Mutations in a minibinder against a Prolixibacteraceae sigma factor

The binder covered a largely helical surface near the C-terminus of an RNA polymerase sigma factor from Prolixibacteraceae, where a strip of hydrophobic side chains was bordered by polar and charged ones. The starting design had 70 residues and met this surface with two helices and the loop between them.

Target sequence: MPEKVNKTDEGILWKTMKSGDQKSFSEIFKFYYPKLYTYGIKLVPFNDFVRDQIQDLFISIWQNREGLGEVSNVKAYLFISLRRRLFASTKSKVYAAPLDSISEKDSKALIFEPNEFIDKEFISNNVKERLIENLNSLPVIQREIIFLRFYNRLTYKEISDIVDMKEQSVKNSMPKIFQKLSVGITDVPKEDMEDMDIMLFNLFLLLLKK

Starting design: SSEEIEEYIEDRLDRAEEVIDDMEEDDDEDNEVDRKILRKLLEKFYEYMKKHAGDNEKLMKKFEELFERL

The predicted pose of the binder on its target:
Amino acid sequence: MPEKVNKTDEGILWKTMKSGDQKSFSEIFKFYYPKLYTYGIKLVPFNDFVRDQIQDLFISIWQNREGLGEVSNVKAYLFISLRRRLFASTKSKVYAAPLDSISEKDSKALIFEPNEFIDKEFISNNVKERLIENLNSLPVIQREIIFLRFYNRLTYKEISDIVDMKEQSVKNSMPKIFQKLSVGITDVPKEDMEDMDIMLFNLFLLLLKK
Amino acid sequence: SSEEIEEYIEDRLDRAEEVIDDMEEDDDEDNEVDRKILRKLLEKFYEYMKKHAGDNEKLMKKFEELFERL
Repeated sequence: MPEKVNKTDEGILWKTMKSGDQKSFSEIFKFYYPKLYTYGIKLVPFNDFVRDQIQDLFISIWQNREGLGEVSNVKAYLFISLRRRLFASTKSKVYAAPLDSISEKDSKALIFEPNEFIDKEFISNNVKERLIENLNSLPVIQREIIFLRFYNRLTYKEISDIVDMKEQSVKNSMPKIFQKLSVGITDVPKEDMEDMDIMLFNLFLLLLKK
Repeated sequence: SSEEIEEYIEDRLDRAEEVIDDMEEDDDEDNEVDRKILRKLLEKFYEYMKKHAGDNEKLMKKFEELFERL
């Protein structure tokens, strides 16, 4: 598959895979595996477990391909399916943090790390650390929306399907998230407020860059 | 230096222009949400521009042209 696959080509590959074409299945797997893995480890930080769940998902898709319904959005279907599998598995496991708490403000799922934000443009390390703290103080659902929008370039409709929210609710939460990050919920010194605003501007431009 | 800051501002406005150009090419409902956010962030970036490059008429004019397109 090309590095970027448009919706029409993806739909053709999906239909061809459903008809039994192993090459189409392999192309879908190779294209989506890294995206699903990156998302999965943000939800559940157990590398082997996430890898196994993605593999099991694709085995199930292949084995049950004839019974699959029509899928209007393959990307959203795969993300929904992985999310569902991770939730189901963690509920039955003693050692895994329950994903039921993913909607809680203080959950440790979807933590942003400093190395995910390479910023070389006139932004102090203190401001970068504060932005990361503000991001990680958001409710987990809001962190998930940012991650899906920013790292996976999903549309607001696609995100709404993945997180099981109304599309308008997802659309309304993004400006509110940026407002929270902009005003700072903490004691940012006045001299650093300007740098925070610039960091958010740069983050948003990066988010929307094609 | 002052020259480095003005170059940074120009680069950021160039990136914002690219985003706005893309928004104008794509008729996507998501653009209305993103325009709202970008507009607010640009208002704050304007305050930074006034403080550090307020006497640079070229940059201030470019900002005004971009902001009007949102």

All structures and outcomes here came from computational prediction, with no affinity measured. Each mutant was made from, and compared with, the best design up to that point, called the working design. Residues numbered up to 70 belong to the binder, and those above 100 to the target.

E29W/D30L/F45L ranked lower than the starting design. In the loop, E29 had formed a salt bridge with target K171, whereas W29 lay against R153 and L208. At the start of helix 2, L30 touched L208 but gave up the salt bridge from D30 to R149 and a hydrogen bond to the Y156 backbone. L45 met F201, as F45 had. The lost polar pairings may have outweighed the new packing, and the starting design was kept.

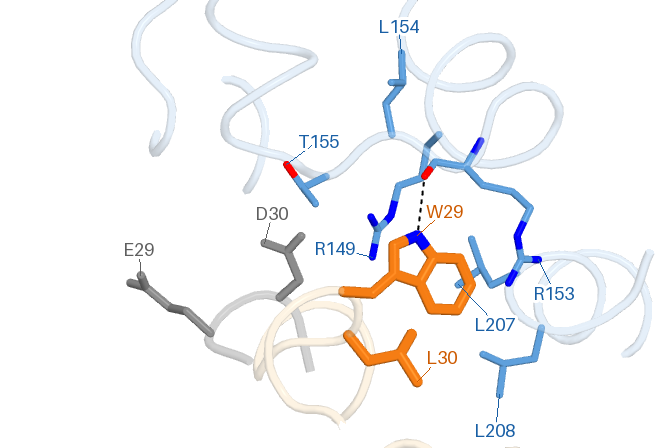
E29W and D30L near target R149, R153 and L208, with the old binder laid onto the new pose; old side chains are gray, new ones orange and target residues blue. Each close-up shows one of several predicted models, with close polar atoms joined by dashes; the text goes by what most predictions agree on, which may be fewer bonds.

Y8F left the ranking essentially unchanged. In helix 1, Y8 had packed against target F122 and I198 and hydrogen-bonded to N202. Of these contacts, F8 kept only I198, which suggested that the hydroxyl contributed little. The mutation was not retained.

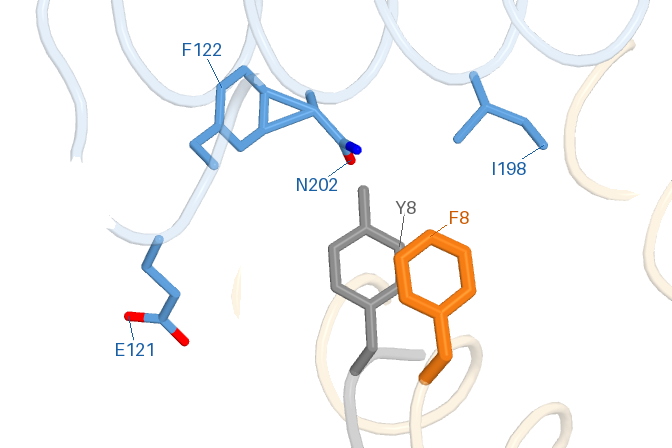
Y8F with target F122, I198 and N202.

E4D also scored level with the working design. Near the start of helix 1, E4 had rested on target F122, which the shorter aspartate only grazed. This peripheral contact appeared dispensable, and E4 stayed.

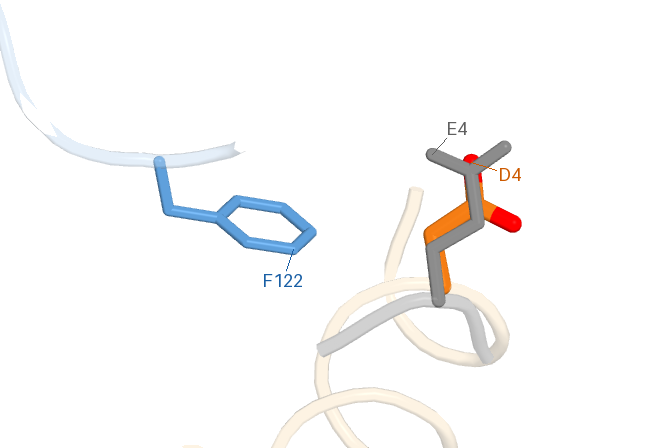
E4D beside target F122.

R15L/D34L/Y48F was predicted to bind more tightly and became the working design. In helix 1, R15 had hardly reached target L205, while L15 packed against both L205 and K209. In helix 2, L34 gave up the bonds from D34 to R149 and Y156 and nestled among P175, F204 and L208. F48 kept the tyrosine's contacts with E194 and I198. The salt bridges of binder E29 and D30 disappeared too, as did the hydrogen bond of Y8. Better coverage of the hydrophobic strip, with no carboxylate pressed against F204 and L208, plausibly outweighed these losses, although no mutation was tested alone.

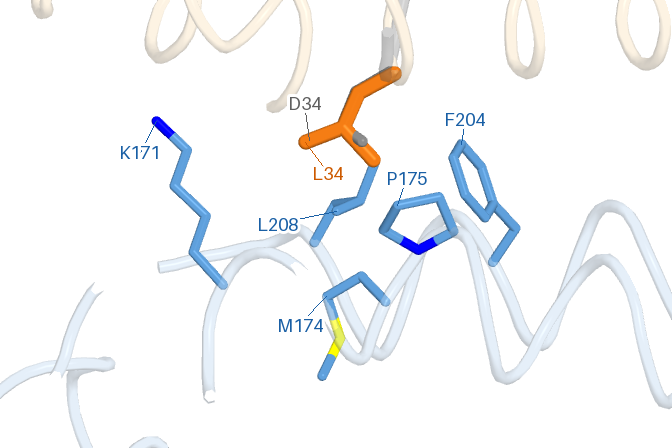
D34L among target P175, F204 and L208, with the old binder laid onto the new pose.

D30N ranked higher and was carried forward. D30, by then without its salt bridge, had been hydrogen-bonded to target Q168. N30 instead bonded to N172 and packed on P175, while binder E29 took over Q168. An uncharged amide of similar size, able both to donate and to accept hydrogen bonds, apparently suited this polar rim.

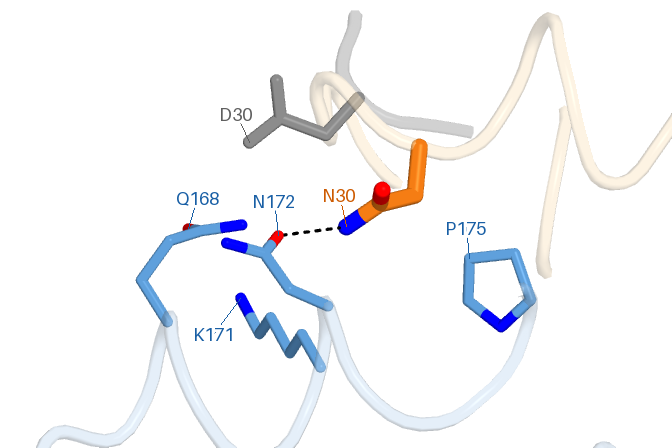
D30N with target Q168, N172 and P175.

Predicted binding was much weaker for L15M/L38Q/F45Y, which was discarded. L15 had contacted target L205 and K209, while L38 and F45 in helix 2 had both lain on F201, with L38 also touching F204. The mutant could not be placed reliably, so its contacts were unknown. Adding polar groups over the aromatic center of the site was a likely cost, but the effects could not be separated.

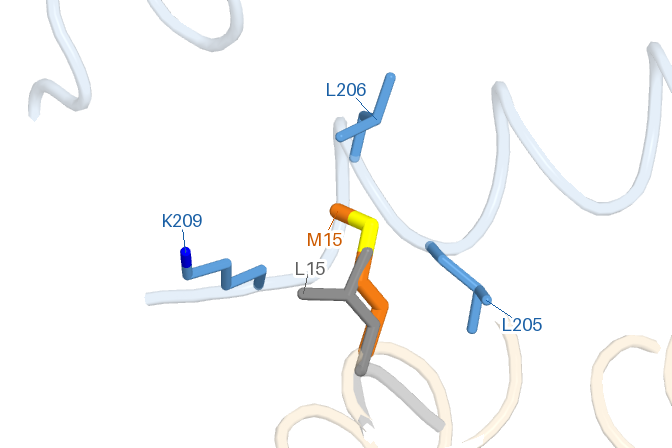
L15M near target L205, L206 and K209, with the mutant laid onto the earlier design's pose.

A16M scored far below the working design and was dropped. Methionine in helix 1 still touched target L205, as alanine had, but binder R12 lost contact with L205, M23 with F204, and L41 with L200. A new salt bridge between binder E18 and target K209 did not compensate. The longer side chain probably disturbed a close fit between the helices and the target.

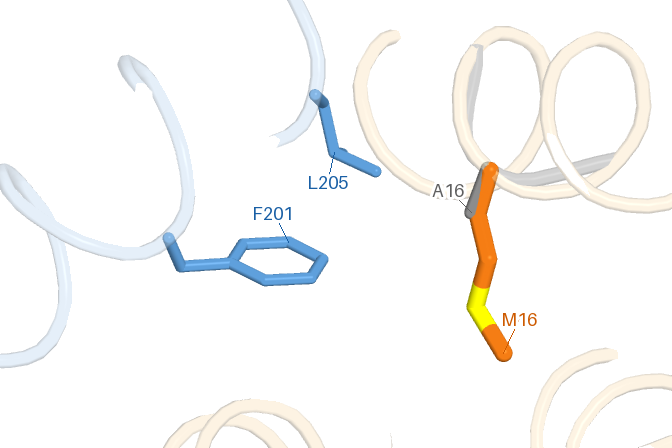
A16M beside target F201 and L205.

E4Q/V19F/N30Y ranked much lower and was not kept. Q4 lost the glutamate's faint contact with target K120. In helix 1, F19 added F204 to the valine's partners L205, L208 and K209, but nearby binder L15, A16 and M23 each lost packing. Y30 lay on K171 and P175 without the hydrogen bond to N172. Crowding by the new rings and the loss of that bond were both possible causes.

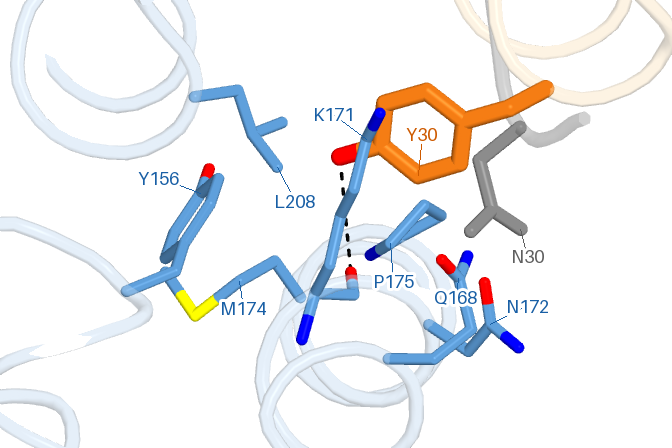
N30Y with target K171, N172 and P175.

E18D/K44L/F45Y was predicted to bind far more weakly, so the working design stood. Like E18, D18 only brushed target K209. In helix 2, L44 stayed against D197 but offered that acidic residue no complementary charge. Y45 packed on I198 instead of F201, and the binder shifted on the target. Both mutants containing F45Y had fared badly, which hinted that a hydroxyl was unwelcome there, though other mutations accompanied it each time.

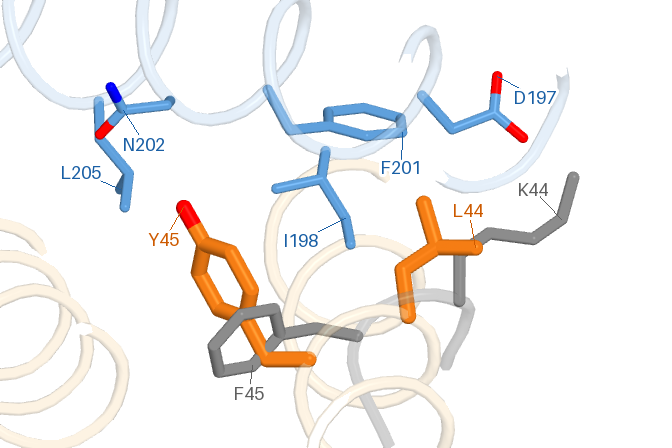
F45Y and K44L near target D197, I198 and F201.

Y8F/R12N/L41F scored above the working design and replaced it. F8 kept the tyrosine's packing on target K120, F122 and I198, and exchanged I118 for N202. In helix 1, N12 no longer reached F201 but preserved the arginine's hydrogen bond to N202 and its contact with L205. In helix 2, F41 retained L200, F201 and F204 and extended to F178, plausibly filling this aromatic patch better than leucine. Since Y8F alone had been neutral in the starting design, R12N and L41F were the likelier contributors, but their shares were unresolved.

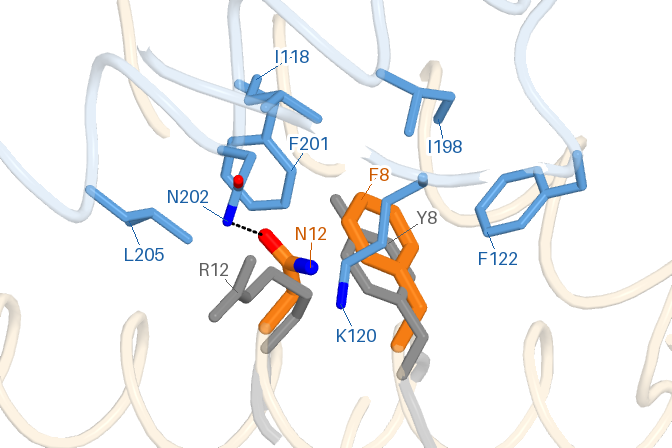
Y8F and R12N with target F122, I198, N202 and L205.

E18R made no appreciable difference to predicted binding and was not adopted. E18 had packed against target K209, which arginine scarcely touched. Tolerance of a charge reversal suggested that this edge of helix 1 did not depend on attraction to the lysine.

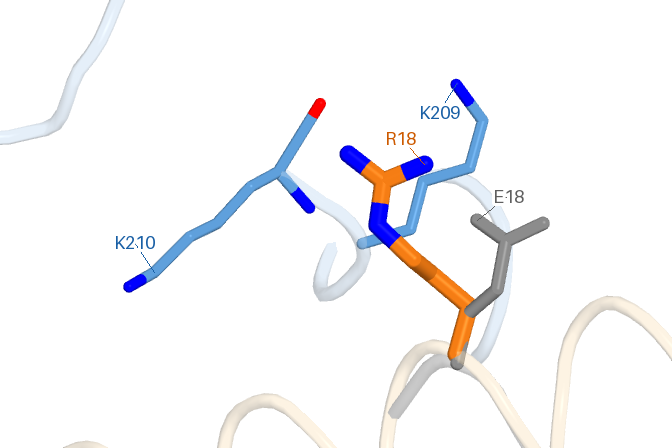
E18R near target K209 and K210.

E25D likewise ranked alongside the working design, which remained unchanged. At the end of helix 1, E25 had made only marginal contact with target K210, and D25 made no lasting contact. There was apparently little to lose at this position.

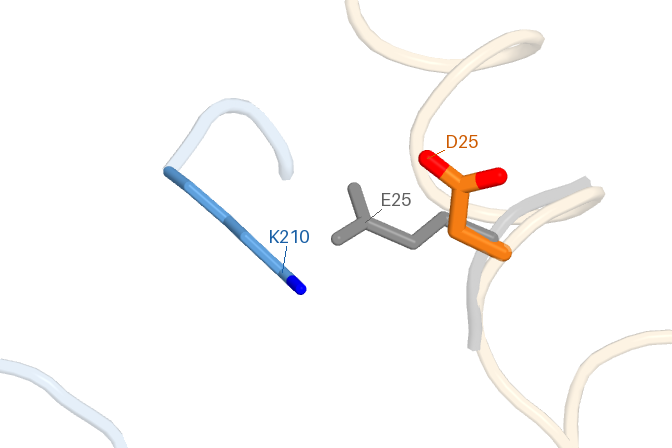
E25D beside target K210.

E4Q/F8L/L34V scored far lower and was set aside. Q4 lost the hydrogen bond from E4 to the target E121 backbone, along with its packing on F122. L8 held F122 and I198 but no longer met K120 or N202. V34 fell almost out of reach of P175, F204 and L208, and binder F41 lost F178. The smaller side chains probably left both ends of the hydrophobic strip underfilled, although no single cause was isolated.

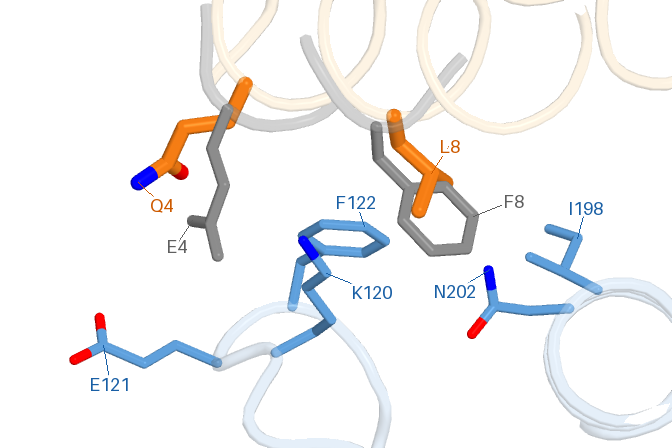
F8L and E4Q near target K120, E121, F122 and N202.

Predicted binding was far weaker with A16W, and it was rejected. Alanine had sat against target L205, but the tryptophan mutant gave no dependable binding arrangement to inspect. Together with A16M, this result implied that position 16 had little room for a large side chain.

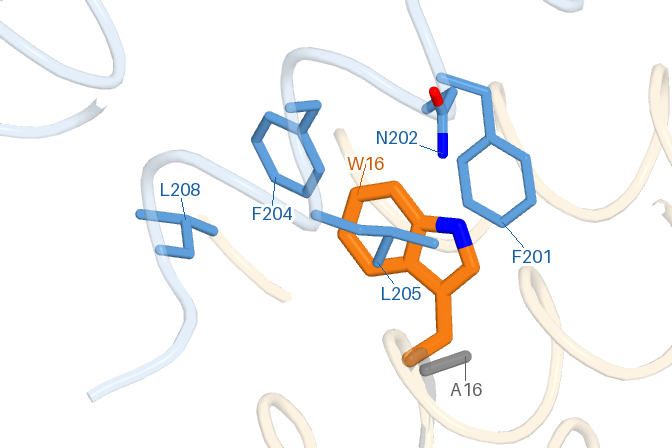
A16W near target F201, F204 and L205, with the mutant laid onto the earlier design's pose.

E18Y/E29T/K51N ranked far below the working design and was not retained. E18 had touched target K209, E29 had hydrogen-bonded to Q168, and K51 in helix 2 had formed a salt bridge with E194. The mutant's placement was too uncertain for its contacts to explain the result. Weakening polar anchors at opposite ends of the interface was one possibility.

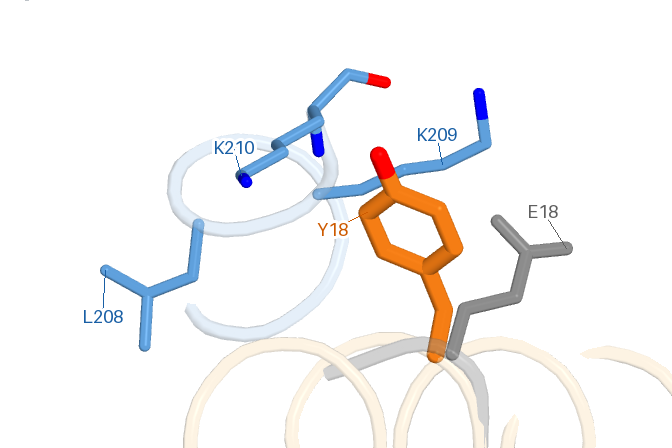
E18Y near target L208, K209 and K210, with the mutant laid onto the earlier design's pose.

The best design overall carried Y8F/R12N/R15L/D30N/D34L/L41F/Y48F. It ranked far higher than the starting design, and its interface was modelled with confidence.

Final design: SSEEIEEFIEDNLDLAEEVIDDMEEDDDENNEVLRKILRKFLEKFYEFMKKHAGDNEKLMKKFEELFERL

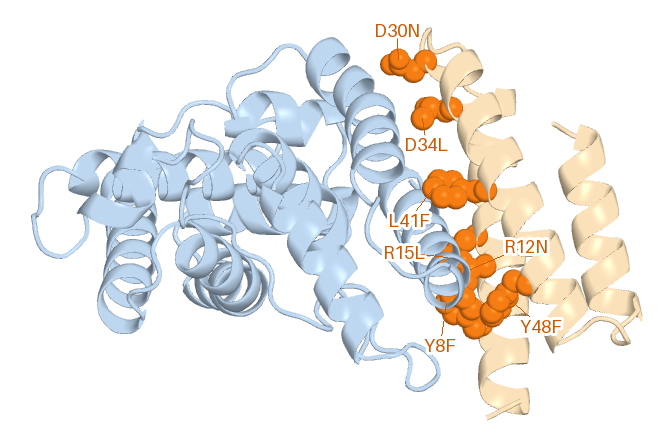
The final complex, with the target in pale blue, the binder in pale orange and side chains that differ from the start as orange spheres.

Overall, the predictions favored close-fitting nonpolar side chains along the target's hydrophobic strip. From helix 2, L34 and I37 covered target P175 and F204, while L38, F41, L42 and F45 gathered around F201, and F48 met I198. From helix 1, F8 lay on target F122 and I198, and L15, a small A16 and V19 lined L205. At the rim, the favored design paired binder N12 with target N202, N30 with N172, E29 with Q168, K44 with D197, and K51 with E194. Binder positions 4, 18 and 25 tolerated the single changes tried, without gain.

The clearest feature to avoid was bulk at binder position 16. With less certainty, because the mutations came in groups, the predictions also disfavored polar groups at 38 and 45, smaller side chains at 8 and 34, large rings at 19 and 30, and removal of the lysines facing target D197 and E194.